# Nanobody variants against an HTH araC/xylS-type protein

Target, the HTH araC/xylS-type domain-containing protein from Duffyella gerundensis: MNRQTQIVKALQTWIEANLHHTLSVNDVAEKSGYSIWHIQRLFRQVTHKGVGEYIRERRLINAATALLTSNASVLSVALQYGYESQHAFTRSFRNYFSQPPGSWRRSGCCTATPLFSVIDPSSG

Starting nanobody, numbered sequentially along the chain: QVQLVESGGGLVQAEGSLRLSCLVSGDVSNILFMGWYRQAPGKQREFVARIFRNGNTRYADSVRGRFTISKDNSKKTLYLQMGSLQPEDTAVYYCRLVSRDDYWGQGTQVTVSS

Computed backbone of the complex, before any changes:
């Protein structure tokens, strides 16, 4: 793994640990020690998306997981992943997952036909 | 660990069809969605089609009505049926699987000649 990939992977780990509060492209650049332009280029090379898009996607993926694996309210999940309001969260979620968060939770439950749904209950 | 292996690419004449496959090996739980992306030379990787765990699908506008994403759970395989292919569909096509982690295949080349 080359140096640029190592840098981006370290930043991805740091981003993942910091999704619960304000996190901007500038914050990532400052963490890395690179200019915003350079960190954007590095992220595009390794992740195929800019830093801002990467952060938004990680927030939505984590929120979608939380909606399926916990009983937290939609508002609570939105705030947990850095959204200012449930409305802003719902708009972003619908744009990405093609359904609102409540529908996602309900249709992802035991009545849906899950994609490759082999979850072994005995392994926990 | 988890691996995605694409197949089914090749050279096809315009207006032709191809079916891409993506075999998932290894154990993965709580899949949120799978999808297909493509990257033409010198361009950014772009979204093509997505299938969510609940069966809902989404397509890029450029492929809507021509491509169909589907799955076979027993074979752990994702498919992309591509019809009415045009030269601008020429790209490397990548399979993606998203759970807690993000997985990509190696890609398969699709070349559409005029």
């Amino acid at each position: 793994m080359n140096r640029q990939t190592q840098i981006v992977k370290a930043l991805q780990t740091w981003i993942e640990a910091n999704l619960h509060h304000t996190l901007s492209v500038n914050d990532v650049a400052e963490k890395s020690g690179y200019s915003i332009w350079h960190i954007q280029r590095l992220f595009r090379q390794v992740t195929h998306k800019g830093v801002g898009e990467y952060i938004r996607e990680r927030r939505l993926i984590n929120a979608a997981t939380a909606l399926l694996t916990s009983n937290a309210s939609v508002l609570s999940v939105a705030l947990q992943y850095g959204y200012e309001s449930q409305h802003a969260f719902t708009r972003s979620f619908r744009n990405y997952f093609s359904q609102p968060p409540g529908s996602w939770r309900r249709s992802g439950c035991c009545t849906a036909t899950p994609l490759f749904s082999v979850i072994d209950p005995s392994s926990g | 660990q988890v691996q995605l292996v694409e197949s089914g690419g090749g050279l096809v004449q315009a207006e032709g069809s191809l079916r891409l496959s993506c075999l998932v090996s290894g154990d993965v739980s709580n899949i949120l969605f799978m999808g297909w992306y493509r990257q033409a030379p010198g361009k950014q990787r772009e979204f093509v089609a997505r299938i969510f765990r609940n069966g809902n699908t989404r397509y890029a506008d450029s492929v809507r009505g021509r491509f169909t994403i589907s799955k076979d759970n027993s074979k752990k395989t994702l498919y992309l049926q591509m019809g009415s292919l045009q030269p601008e569909d020429t790209a490397v096509y990548y399979c993606r699987l998203v759970s807690r982690d993000d997985y990509w295949g190696q890609g398969t080349q699709v070349t559409v000649s005029s």

All structures here are computed, and the effect of each replacement is inferred from a predicted complex, not measured.

## 1. Is it true that F33M with R53A would leave binding unaffected?

Prediction: No, binding would drop sharply. In the nanobody's CDR1, F33 rests against the target's Y96 and F97, while M33 keeps only Y96. In CDR2, R53 lies along the target's L68 and W104 and makes a backbone-to-backbone hydrogen bond with L115, whereas A53 only grazes T113 and P114. Both replacements give up hydrophobic contact, so either could be responsible. The starting design remains the running best.

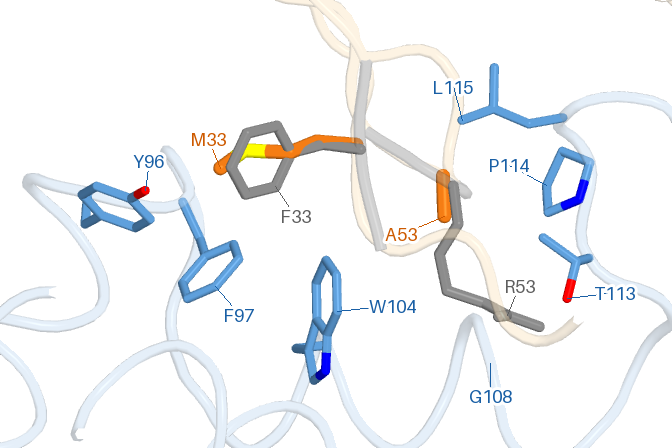
F33M and R53A near the target's Y96, F97, W104 and L115, with old side chains gray, new ones orange and target residues blue. Throughout, dashed lines are the polar contacts of just the one model drawn; some don't hold up in repeat predictions, and the text doesn't count them.

## 2. What happens to binding if we go with M34L and R100Y?

Prediction: Binding gets weaker. L34 in CDR1 meets the target's L115 and F116 just as methionine does. In CDR3, R100 only brushes the target's R58, while Y100 hydrogen-bonds to its E16. These contacts do not explain the decline, and neither replacement is kept.

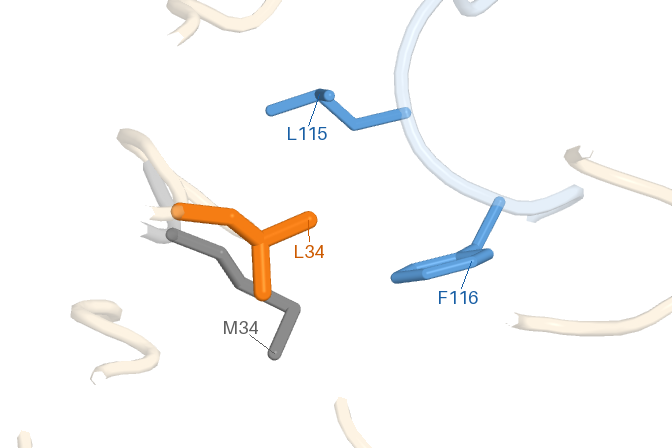
M34L beside the target's L115 and F116.

## 3. Good or bad for binding: I51V?

Prediction: Neither good nor bad. This CDR2 residue only skims the target's L115 as either isoleucine or valine, so the missing carbon probably contributes little. I51 stays.

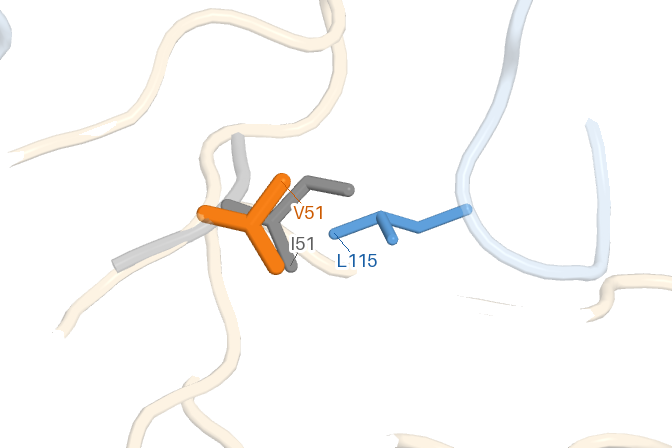
I51V near the target's L115.

## 4. Is it true that L32A would leave binding unaffected?

Prediction: No, binding would fall steeply. L32 in CDR1 presses against the target's W104, and with alanine the nanobody can no longer be placed reliably on the target. A lone methyl group probably cannot supply the hydrophobic bulk needed beside the tryptophan ring. L32 stays.

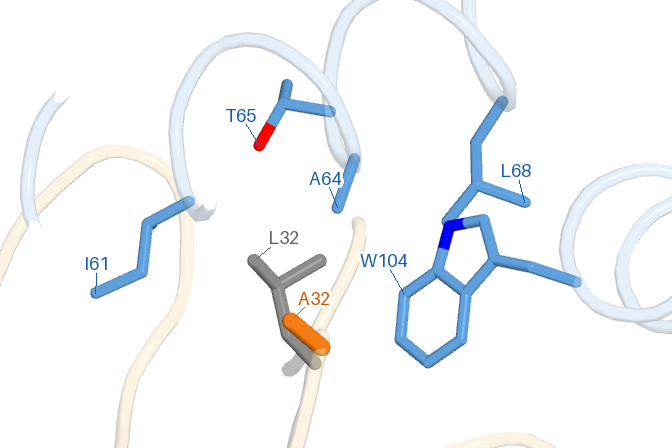
L32A with the target's I61, A64, L68 and W104.

## 5. What happens to binding if we go with F52Y and R53T?

Prediction: Nothing really; it is roughly unchanged. F52 in CDR2 sits among the target's Y96, F97 and W104. Y52 keeps F97 and W104 and hydrogen-bonds to the Y96 backbone. T53 still touches the target's W104 but loses arginine's contact with L68 and the backbone bond to L115. The nanobody's L32 also reaches the target's A64. Gains and losses may cancel, and the pair is not carried forward.

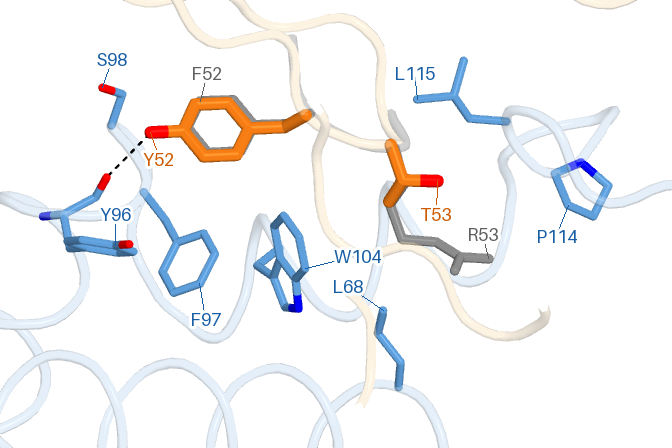
F52Y and R53T among the target's L68, Y96, F97, W104 and L115.

## 6. Good or bad for binding: R53F?

Prediction: Neither. Like arginine, F53 covers the target's L68 and W104. It adds S107 and G108 but lacks the backbone bond to L115. A ring seems able to stand in for arginine's long side chain, suggesting that the charge is dispensable. R53 stays.

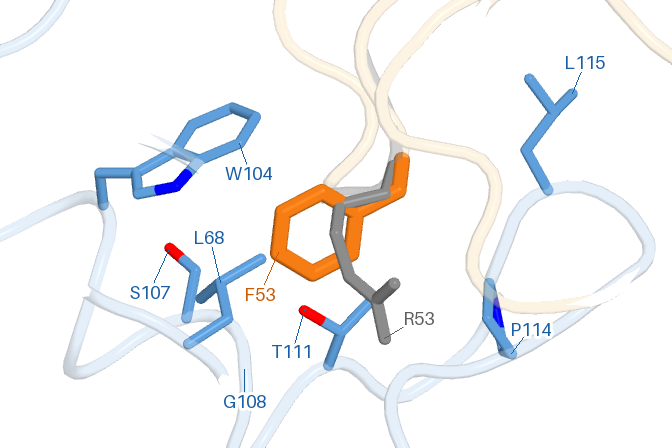
R53F beside the target's L68, W104, S107 and G108.

## 7. Is it true that R100Y alone would leave binding unaffected?

Prediction: No, binding would drop. Tyrosine again trades a glancing contact with the target's R58 for a hydrogen bond to its E16. The contacts give no clear reason for the loss, but this replacement could account for the result of variant 2 without M34L. It is not adopted.

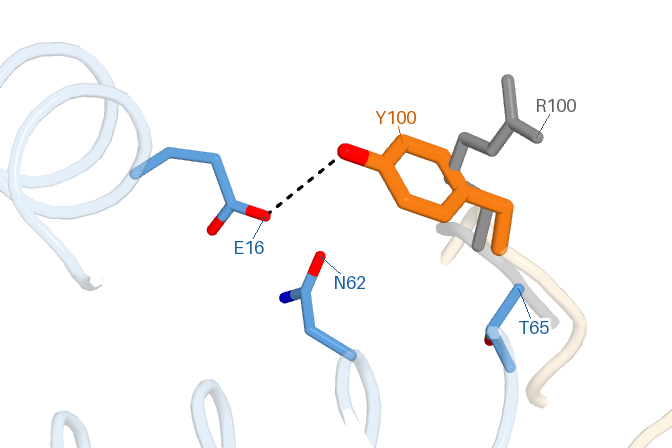
R100Y with the target's E16, N62 and T65.

## 8. What happens to binding if we go with V98L?

Prediction: Binding gets much weaker. Valine and leucine at this CDR3 position both touch the target's I61, but with leucine the nanobody's F52 loses contact with the target's W104. The longer side chain may fit poorly against the I61 helix and shift the nanobody enough to disturb CDR2. V98 stays.

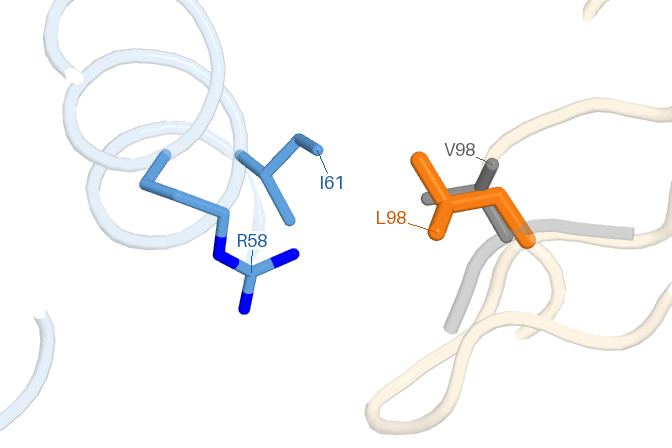
V98L beside the target's R58 and I61.

## 9. Good or bad for binding: V28F?

Prediction: Neither good nor bad. V28 in CDR1 has no consistent target contact, while F28 leans on the target's F116. The nanobody's V24, I31, M34, N73 and K76 already surround that ring, so another neighbor may add little. The replacement is not kept.

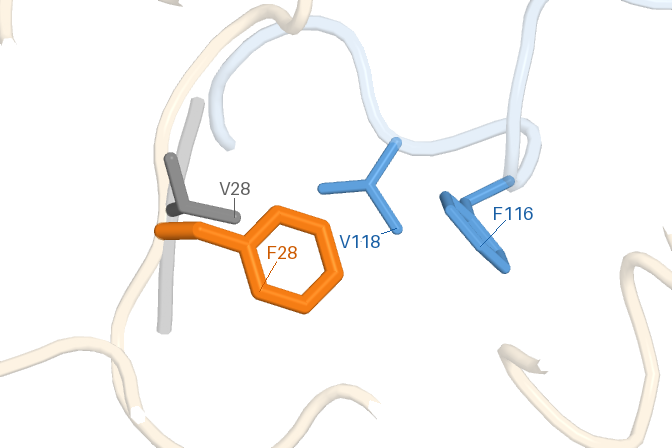
V28F near the target's F116 and V118.

## 10. Is it true that V28T would leave binding unaffected?

Prediction: Yes, essentially unaffected. Unlike valine, T28 touches the target's F116 and hydrogen-bonds to its backbone. With polar and aromatic replacements faring alike, this position appears to be a tolerant edge of the interface. V28 stays.

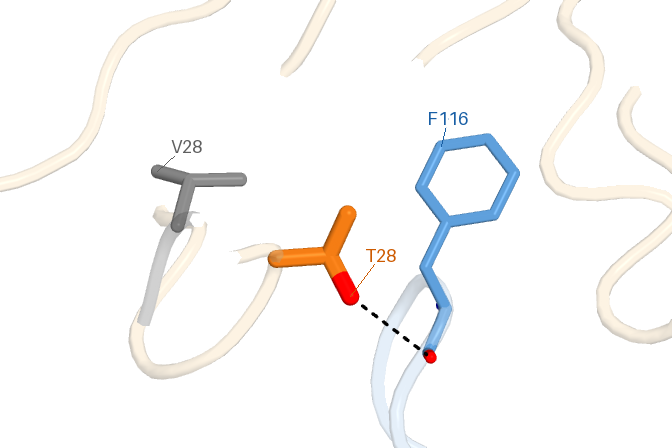
V28T beside the target's F116.

## 11. What happens to binding if we go with F52R?

Prediction: Binding gets far weaker. F52 nestles against the target's Y96, F97 and W104, but with arginine there is no dependable modelled arrangement of the complex. A flexible, charged side chain is probably a poor substitute for a ring in this aromatic cluster. The running best is unchanged.

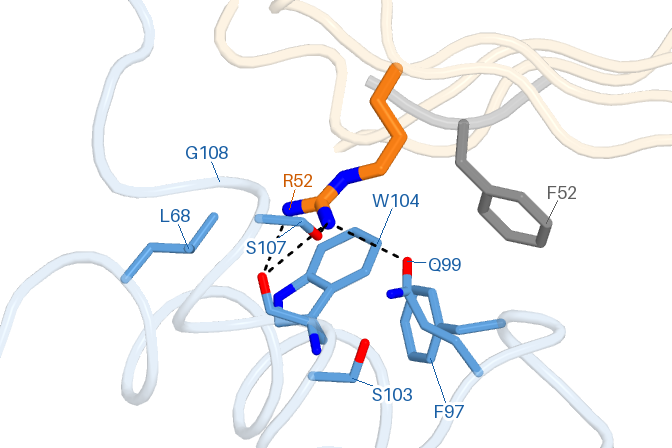
F52R with the target's F97, Q99 and W104.

## 12. Good or bad for binding: M34L with R100W?

Prediction: Bad. L34 again preserves methionine's contacts with the target's L115 and F116. W100 lies against the target's T65, where arginine only grazes its R58. As with tyrosine, a large ring at position 100 accompanies a decline, though the contacts do not show why and M34L may share the cost. Neither is kept.

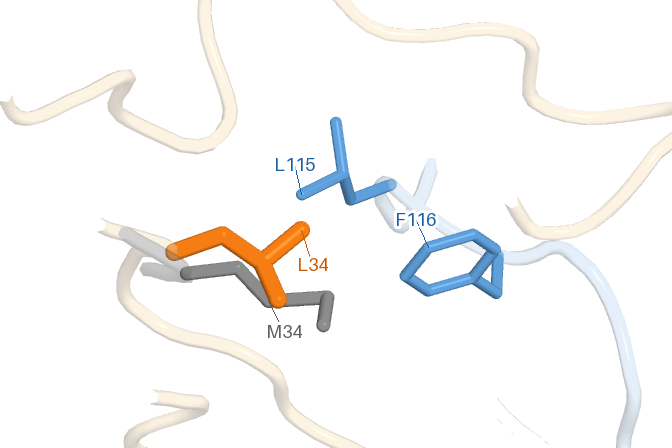
M34L against the target's L115 and F116.

## 13. Is it true that N56S would leave binding unaffected?

Prediction: Yes, essentially unaffected. N56 in CDR2 lightly touches the target's S98 and Q99, and S56 does the same with F97 and Q99. Neither small polar residue seems to contribute much. The starting design is still the running best.

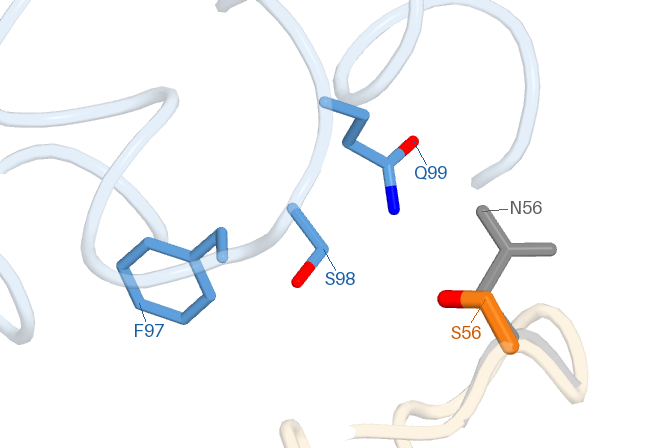
N56S near the target's F97, S98 and Q99.

## 14. What happens to binding if we go with F52Y alone?

Prediction: It improves. Tyrosine retains phenylalanine's contacts with the target's F97 and W104 and gains a hydrogen bond to the Y96 backbone. Its hydroxyl probably supplies a polar anchor while the ring stays in the aromatic cluster. This suggests that R53T offsets the benefit in variant 5. The F52Y design becomes the running best.

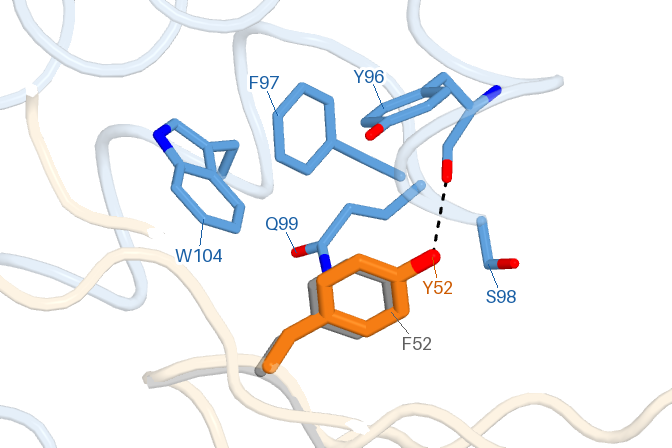
F52Y among the target's Y96, F97 and W104.

## 15. Good or bad for binding: R53F, now alongside Y52?

Prediction: Neither good nor bad. Here R53 touches the target's L68 and W104. F53 keeps both, extends to S107 and G108, and makes a backbone-to-backbone hydrogen bond with L115. The extra contacts bring no clear gain, so covering L68 and W104 may be what counts. R53 stays.

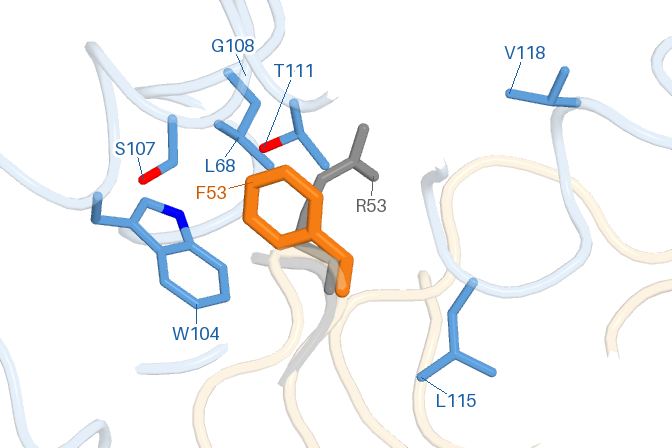
R53F with the target's L68, W104, S107, G108 and L115.

## 16. Is it true that R58K with R100I would leave binding unaffected?

Prediction: No, binding would rise. In the nanobody's CDR2, K58 hydrogen-bonds to the target's N95 backbone just as arginine does. I100 keeps the backbone hydrogen bond that R100 makes to the target's R58 in the running best, and adds contact with the target's N62. The nanobody's L32 also gains the target's F97.

A compact, uncharged side chain may suit this helix and avoid repulsion from the target's R58, but neither replacement is tested alone. Both join Y52 in the new running best.

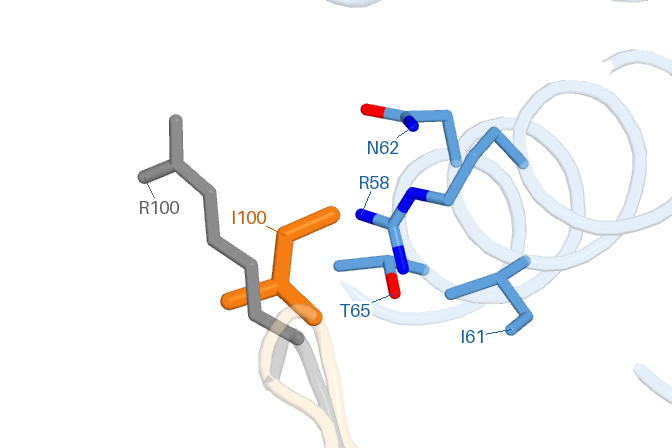
R100I beside the target's R58, I61, N62 and T65.

## 17. What happens to binding if we go with Y52F and I100Y?

Prediction: Binding gets weaker. In the running best, Y52 touches the target's Y96, F97, S98 and W104 and hydrogen-bonds to the Y96 backbone. F52 keeps only F97 and W104. Y100 gives up isoleucine's backbone bond to the target's R58 and its close contact with N62, merely brushing those residues and T65. The nanobody's L32 also loses the target's A64 and F97. Variants 7 and 14 suggest that both replacements could contribute, and neither is kept.

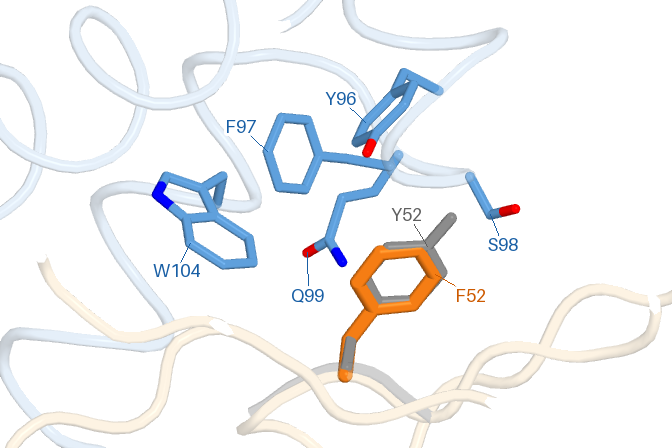
Y52F among the target's Y96, F97, S98 and W104.

## Which design is best overall?

Variant 16, carrying F52Y, R58K and R100I, has a confidently modelled interface and is predicted to bind far better than the starting design.

Final sequence: QVQLVESGGGLVQAEGSLRLSCLVSGDVSNILFMGWYRQAPGKQREFVARIYRNGNTKYADSVRGRFTISKDNSKKTLYLQMGSLQPEDTAVYYCRLVSIDDYWGQGTQVTVSS

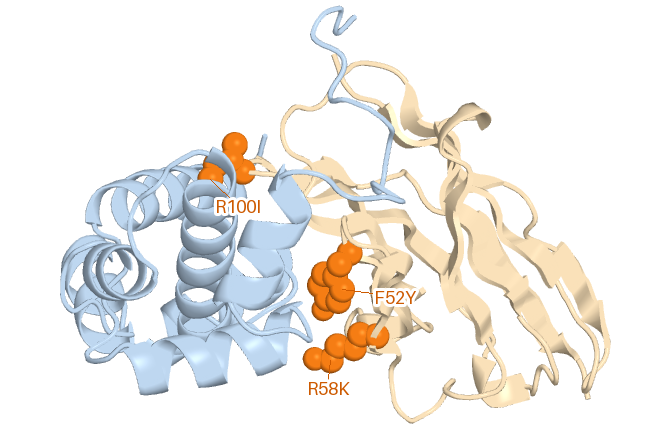
The final complex, with the target pale blue, the nanobody pale orange and the side chains that differ from the start as orange spheres.

## What does this target want from a binder?

The predictions favor hydrophobic cover for the target's Y96, F97 and W104 and the neighboring I61, A64 and L68. On the nanobody, that means leucine's bulk at 32, a compact valine at 98 and tyrosine at 52, which pairs a ring with a hydrogen bond to the target's backbone. Position 53 accepts arginine or phenylalanine, both large enough to span the target's L68 and W104. F33 also lines this patch, though it is never changed alone.

The target's loop residues L115 and F116 form another hydrophobic site, held by the nanobody's V24, I31, M34, K71, N73 and K76. Polar links include the nanobody's R50 to the target's Y96 backbone, N54 to its Q99, and a salt bridge from R96 to its E57. Of these, only M34 is varied, and never alone. Isoleucine at 100 and lysine at 58 are favored as a pair, while the replacements tried at 28, 51 and 56 make little difference.

The predictions argue against alanine at 32, arginine at 52, leucine at 98, F33M combined with R53A, and tyrosine or possibly tryptophan at 100. They favor preserving the fit around the target's aromatic cluster over simply adding contacts at its edges.